Side-chain swaps in a minibinder against a Streptomyces DUF4326 protein

The target, a DUF4326 domain-containing protein from Streptomyces, is modelled with this sequence: MSTPALPVRRKRERTEGWRKGDGVIVDRTTRDFGNPFTLDWAYTLKLAERGDRAKAHEAVVDLYRKWLAGDRTYFNDAEYDLQRDRVLDRLEELRGKDLICPCELGLACHADVLMQWANADPAETARYVTLARRRVDRSRARRGETPLQHLRDAA

The starting design is a 68-residue minibinder: SDEQLKQLAIEFLKKKNPALAEKAEEIKAVEDIEDLSTAIVDVAGISNPLEKRKILDEFEAYAKEVLG

Here is the predicted structure of the unmutated complex.
């Protein structure tokens, strides 16, 4: 009996006849799974020179990784707290699935972060989620904001 | 050390805005030094990304000056 193939990152194509199949689209056409950091963030924050697309991709993926882990340095609006929390609730949907984004396969992509978190051992995924929510609540408290759970209840 | 950096962040914020003196002391409760940057911008109440970058750069310069 062969082992099931591991999920991979796939490139979203715009060509006629292309189909996602069993994969999950994780770009900004979806409500939740897109990277909120556009490449402009890398340029605006001076993390990459304009024209250095590979470095810019690495920078916004690094920002995404921190944001998914609960960092609120650059996004602290309720909309983004709720988006992150919905991603955390929905990681199970991504487990074992190819993830599809427009990024060239040789460039860093936030889909790699989602794949890592979704396909980790279930106990480890649960730990990542718990730690991310705690980090969010510590930051919200420092700003005088209600706990994340209260924000979720009011949504 | 992590405790030195936290104390420097408290002093930095108090100098930058004396009205933040009590709130800046909340940085003592930061358990993970990886959260220090976020804690600084949270206490300062800054929402604009360029202003966040600016205050964090200023803190880094302050800390370098004090610690050598």

The site has three parts. One target helix presents Arg135, Arg138, Ser139, Arg142 and Arg143, a strongly positive surface that faces binder helix 3. A target loop runs from Asp71 to Asn76, and a second helical patch carries Trp41, Thr44 and Leu45, opposite binder helix 4. All structures and binding outcomes here come from computation, not experiment. Each step makes one or two swaps in the parent, meaning the best binder so far.

Step 1 combines p.Pro49Leu and p.Lys52Trp in helix 4. Pro49 rests against target Trp41, while Lys52 lies along target Thr73 and Tyr74, hydrogen-bonds to the Thr73 backbone and sits near the like charge of Arg143. Computed binding goes down, and the parent stays. The variant has no reliable placement on the target. Tryptophan may fit poorly where a slender lysine reaches the backbone, but either swap could be responsible.

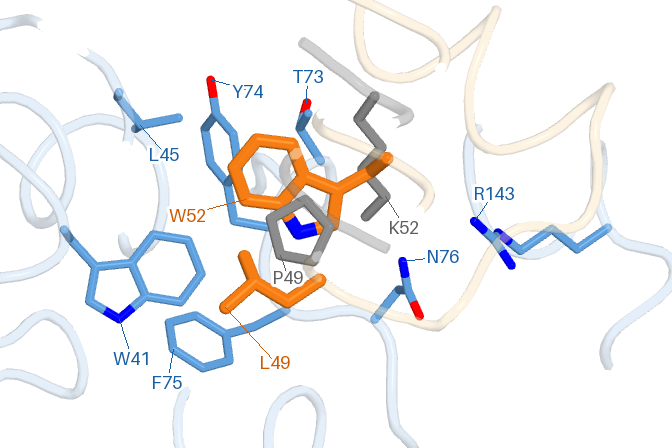
The swaps p.Pro49Leu and p.Lys52Trp near target Trp41, Thr73, Tyr74 and Arg143, with old side chains gray, new ones orange and target residues blue. Dashes in these pictures mark polar contacts in a single prediction; the text follows the consensus of the predictions, so the two can differ.

Step 2 makes p.Ala39Ser in helix 3, where the alanine methyl group touches target Arg142. Predicted binding is essentially unchanged, and the swap is not kept. Serine preserves the contact. Elsewhere, binder Asp32 gains a salt bridge to target Arg138, while hydrogen bonds from binder Lys23, Val41 and Asp42 disappear. The position seems to accept a small side chain, with no net benefit from a hydroxyl.

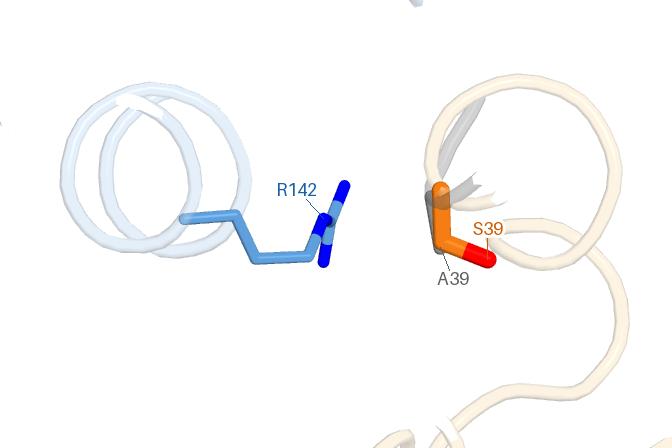
The swap p.Ala39Ser beside target Arg142.

Step 3 introduces p.Leu56Phe at a helix 4 leucine that only grazes target Thr73. The swap is predicted to impair binding and is dropped. No dependable complex emerges, so contacts cannot explain the loss, though a rigid aromatic ring may need more room than this spot offers.

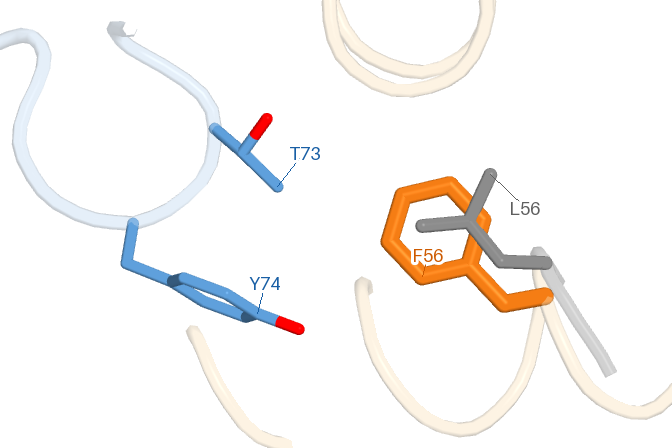
The swap p.Leu56Phe with target Thr73 and Tyr74.

Step 4 pairs p.Asp35Glu in helix 3 with p.Leu50Val in helix 4. Asp35 forms salt bridges with target Arg135 and Arg138, and Leu50 leans on target Thr44. The result is a large predicted gain, and this variant becomes the parent. Glu35 keeps both bridges and also lies against Arg135, while the shorter Val50 only brushes target Thr44 and Leu45. Extra reach at 35 or reduced bulk at 50 could each help, and this step alone cannot separate them.

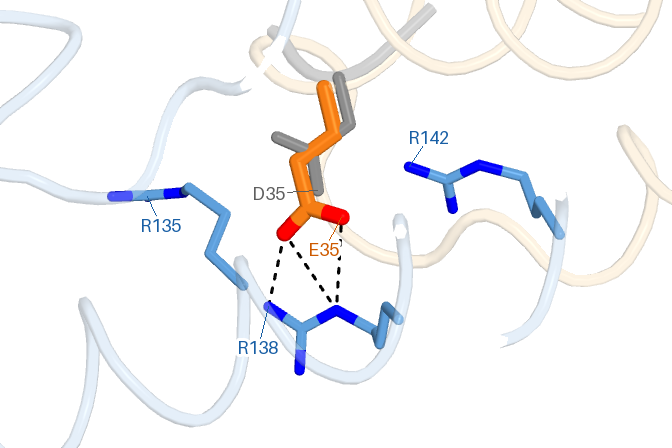
The swap p.Asp35Glu among target Arg135, Arg138 and Arg142.

Step 5 tests p.Val41Asp with p.Lys52Tyr. The backbone of Val41, in helix 3, hydrogen-bonds to target Arg143, and Lys52 still meets target Thr73 and Tyr74. The pair is computed to be highly unfavorable and is discarded. Its binding geometry is unresolved. Both variants that put a ring at 52 lose ground, which suggests a preference for lysine, although each carries a second swap. Partly burying an aspartate could also be costly.

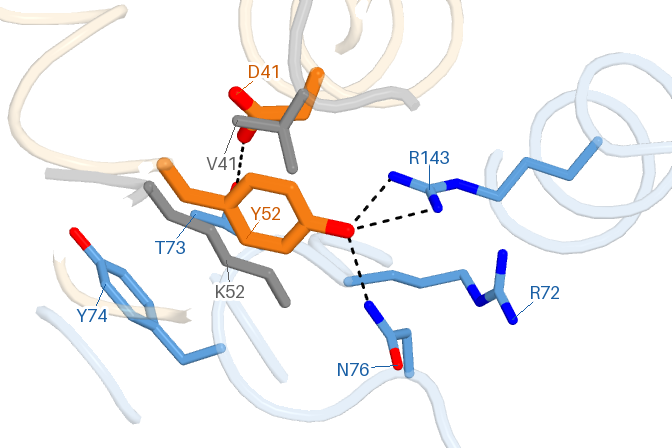
The swaps p.Val41Asp and p.Lys52Tyr near target Thr73, Tyr74, Asn76 and Arg143.

Step 6 places p.Ser47Asn in the binder loop between helices 3 and 4, where serine makes no lasting contact with the target. Computed binding goes up, and the swap is carried forward. Asn47 hydrogen-bonds to target Asn76 and Arg143, and binder Lys52 also gains a bond to Asn76. The longer amide side chain probably reaches partners that serine cannot, linking the target loop to the arginine-rich helix.

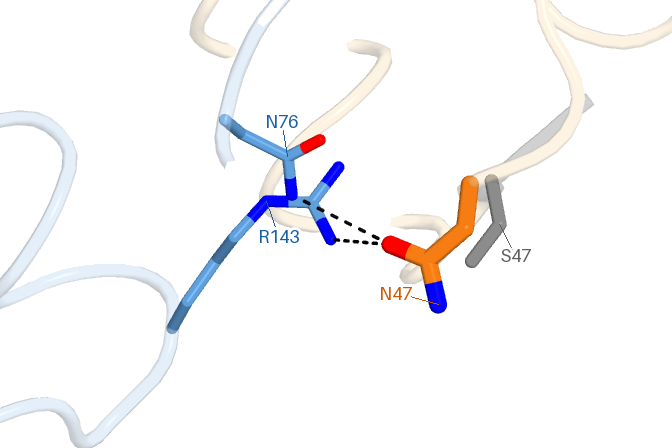
The swap p.Ser47Asn with target Asn76 and Arg143.

Step 7 alters two helix 3 positions through p.Glu35Tyr and p.Asp42Asn. Glu35 pairs with target Arg135 and Arg138, while Asp42 bridges target Arg142 and Arg143 and hydrogen-bonds to Ser139. A large predicted loss follows, leaving the parent in place. The variant cannot be positioned with confidence. Removing two negative charges that face four arginines is the likely cause, though the share of each swap is unknown.

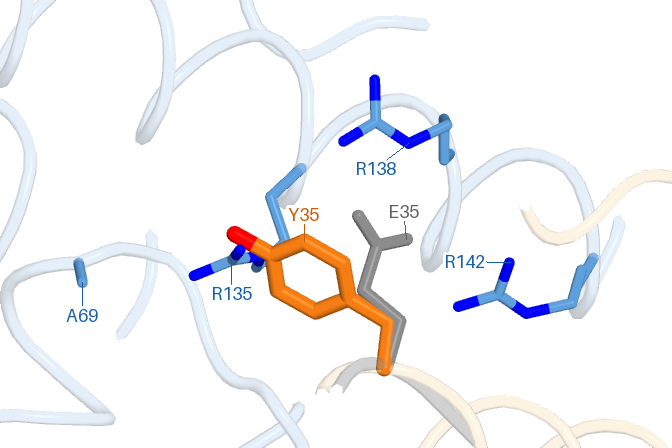
The swap p.Glu35Tyr, laid onto the parent's pose, near target Arg135, Arg138 and Arg142.

Step 8 joins p.Ala39Gln to p.Val41His. Ala39 touches target Arg142, and Val41 in this parent contacts target Thr73 as well as bonding to Arg143 through its backbone. The variant is expected to be a much weaker binder and is set aside. No trustworthy arrangement is found. Both replacements are larger, so either might keep helix 3 from settling close to the target.

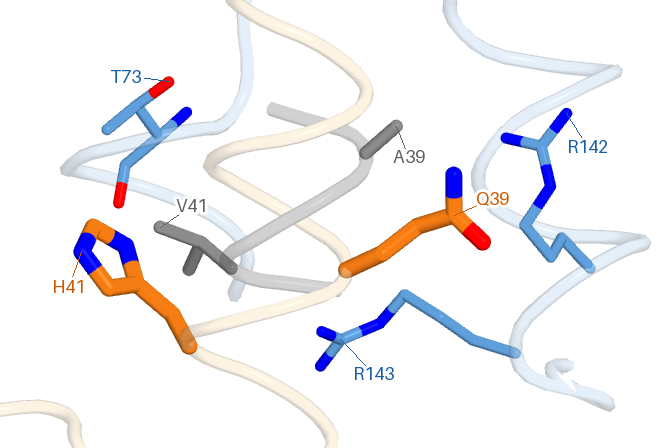
The swaps p.Ala39Gln and p.Val41His with target Thr73, Arg142 and Arg143.

Step 9 applies p.Val41Thr to the same valine, next to target Thr73 and Arg143. This is predicted to improve binding, and Thr41 enters the parent. The backbone bond to Arg143 persists, but the side chain no longer rests on Thr73. Binder Thr38 now does so, and binder Pro49 gains contact with target Tyr74 and Phe75. Threonine keeps valine's size and branching while adding polarity. It shows no new hydrogen bond, so the benefit may come indirectly, from better seating of its neighbors.

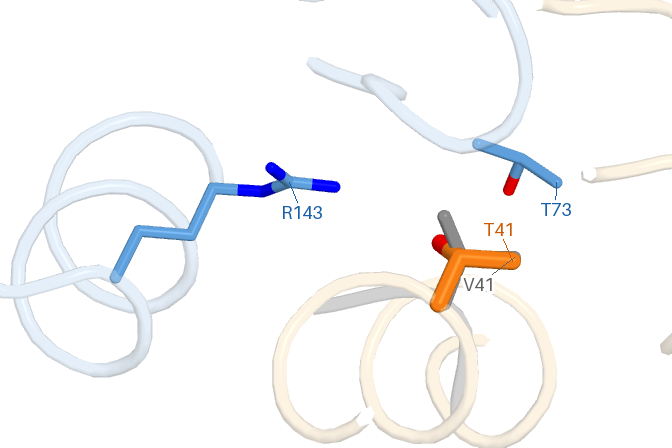
The swap p.Val41Thr beside target Thr73 and Arg143.

Step 10 uses p.Glu35Asp to shorten the acid that bridges target Arg135 and Arg138. Computed binding holds about level, and the parent keeps glutamate. Aspartate makes both salt bridges and, in this background, also lies against Arg135. Length therefore seems to matter little. This points toward p.Leu50Val as the source of the gain in step 4, although the binder has changed elsewhere since then.

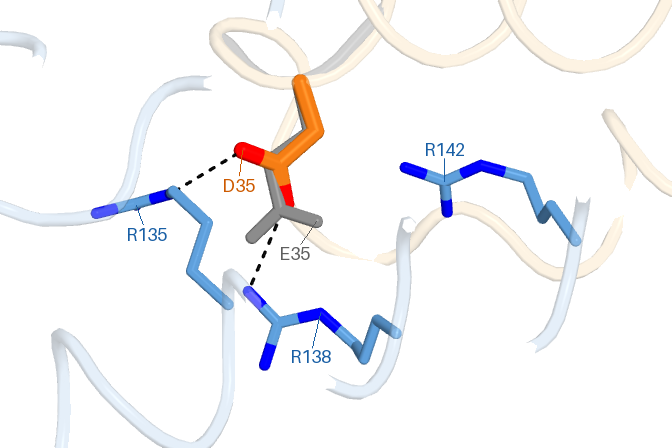
The swap p.Glu35Asp among target Arg135, Arg138 and Arg142.

Step 11 combines p.Glu35Arg with p.Ile46Asn. Glu35 engages the same two arginines, and the backbone of Ile46, in the binder loop, hydrogen-bonds to target Arg143. Predicted binding falls steeply, and neither swap is kept. The modelled complex is too uncertain to yield contacts. An arginine facing arginines would plausibly be repelled, and losing the hydrophobic isoleucine may also unsettle the loop.

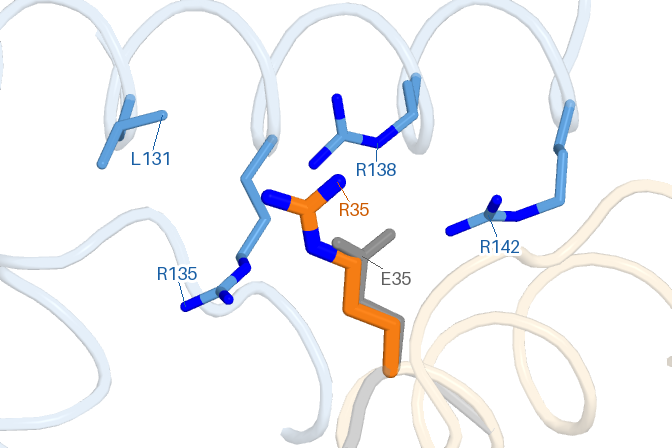
The swap p.Glu35Arg, laid onto the parent's pose, near target Leu131, Arg135, Arg138 and Arg142.

Step 12 makes p.Ala39Gly at the alanine that sits against target Arg142. The swap is computed to be unfavorable, so alanine remains. Glycine hardly reaches Arg142, and a new salt bridge from binder Glu31 to target Arg138 does not compensate. Since serine is tolerated, the position appears to need a small side chain for contact, and glycine's flexibility may weaken the helix too.

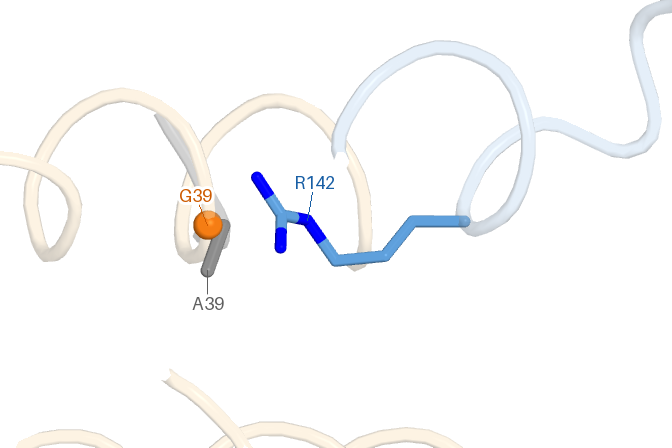
The swap p.Ala39Gly beside target Arg142.

Step 13 introduces p.Pro49Val, where proline nestles among target Trp41, Tyr74 and Phe75. The predicted loss is large, and the parent is unchanged. Valine retains Trp41 and Tyr74 but misses Phe75. Binder Lys52 also loses its hydrogen bonds to target Asn76 and the Arg72 backbone, and binder Thr38 loses its packing against Thr73. Proline rings often stack well on aromatic faces, and the rigid backbone may help align helix 4. The leucine variant of step 1 is consistent with this reading.

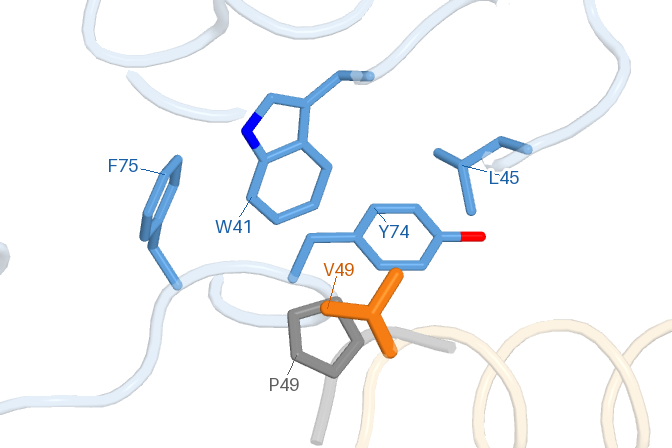
The swap p.Pro49Val with target Trp41, Leu45, Tyr74 and Phe75.

Step 14 tests p.Arg53Glu in helix 4. The arginine lies across target Leu45 and Tyr74 and hydrogen-bonds to the latter. Computed binding drops sharply, and the swap is rejected. Glutamate keeps the Leu45 contact and the hydrogen bond but no longer packs against Tyr74. Binder Pro49 loses target Tyr74 and Phe75, and binder Thr38 loses its packing against Thr73. Arginine's long chain and flat tip probably support this aromatic patch, where an acid lacks the positive partners available to helix 3.

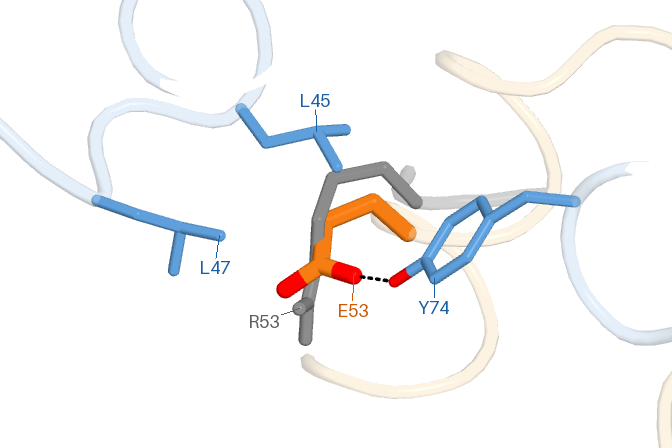
The swap p.Arg53Glu near target Leu45, Leu47 and Tyr74.

Step 15 changes the binder loop with p.Gly45Pro and p.Ile46Tyr. Gly45 skims target Arg143, and Ile46 bonds to it through the backbone. The variant is expected to be a weaker binder and is not adopted. Pro45 has no consistent target contact, and Tyr46 lacks the backbone bond. Binder Asn47 loses its bond to target Asn76, and binder Lys52 loses contacts with Arg72 and Thr73, although binder Thr41 gains a bond to the Thr73 backbone. One or both swaps probably reshape the loop.

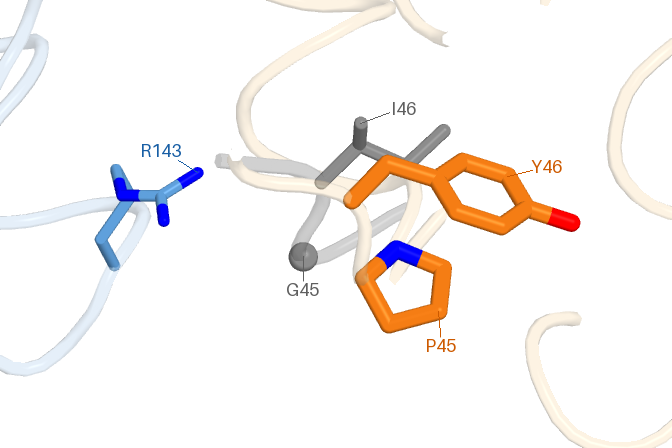
The swaps p.Gly45Pro and p.Ile46Tyr beside target Arg143.

Step 16 applies p.Glu35Gln to the glutamate paired with target Arg135 and Arg138. It is predicted to impair binding severely, and the parent stands. Glutamine still touches Arg135 but forms neither salt bridge. Binder Glu31 and Glu34 pick up those arginines, yet binder Thr38, Asn47 and Pro49 each lose a contact with the target loop. Because glutamine nearly matches glutamate in shape, this is the clearest evidence that position 35 depends on negative charge.

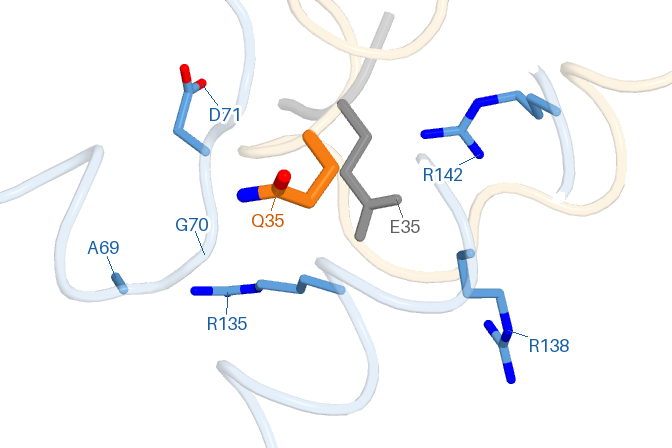
The swap p.Glu35Gln near target Asp71, Arg135, Arg138 and Arg142.

The best design overall comes from step 9 and carries p.Asp35Glu, p.Val41Thr, p.Ser47Asn and p.Leu50Val. Its interface is modelled with confidence, and it is expected to be a far stronger binder than the starting design. Its sequence is: SDEQLKQLAIEFLKKKNPALAEKAEEIKAVEDIEELSTAITDVAGINNPVEKRKILDEFEAYAKEVLG

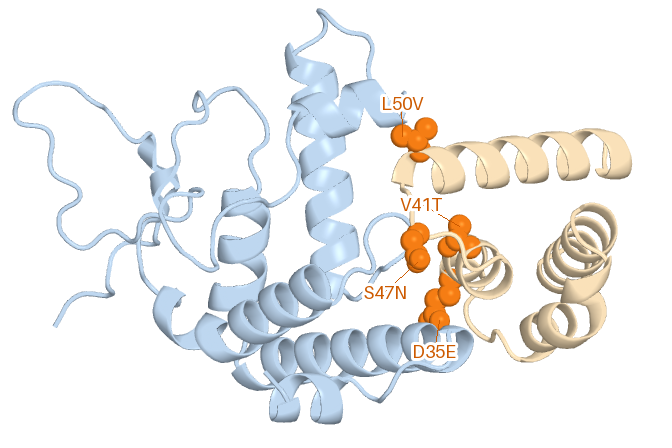
The whole final complex, with the target pale blue, the binder pale orange and side chains that differ from the start as orange spheres.

Against this target, the predictions favor acids facing the arginine-rich helix. Binder position 35 takes glutamate or aspartate to pair with target Arg135 and Arg138. Binder Asp42 serves Arg142 and Arg143, though it is never varied alone. Nearby binder positions do best with compact side chains: alanine or serine at 39 and threonine at 41, with Thr38 bonding to target Asp71 and Thr73. In the binder loop, the models favor asparagine at 47, to reach target Asn76 and Arg143, and a shape that preserves the backbone bond from Ile46.

On helix 4, the favored arrangement has Pro49 against the target's aromatic residues, Lys52 along the target loop, Arg53 over target Leu45 and Tyr74, and probably the smaller valine at 50. The predictions argue against removing the charge at 35, and against glycine at 39, valine at 49, glutamate at 53 and phenylalanine at 56. Larger side chains at 39 and 41, an acid at 41, rings at 52 and changes at 45 and 46 also look unpromising, although that evidence comes only from paired swaps.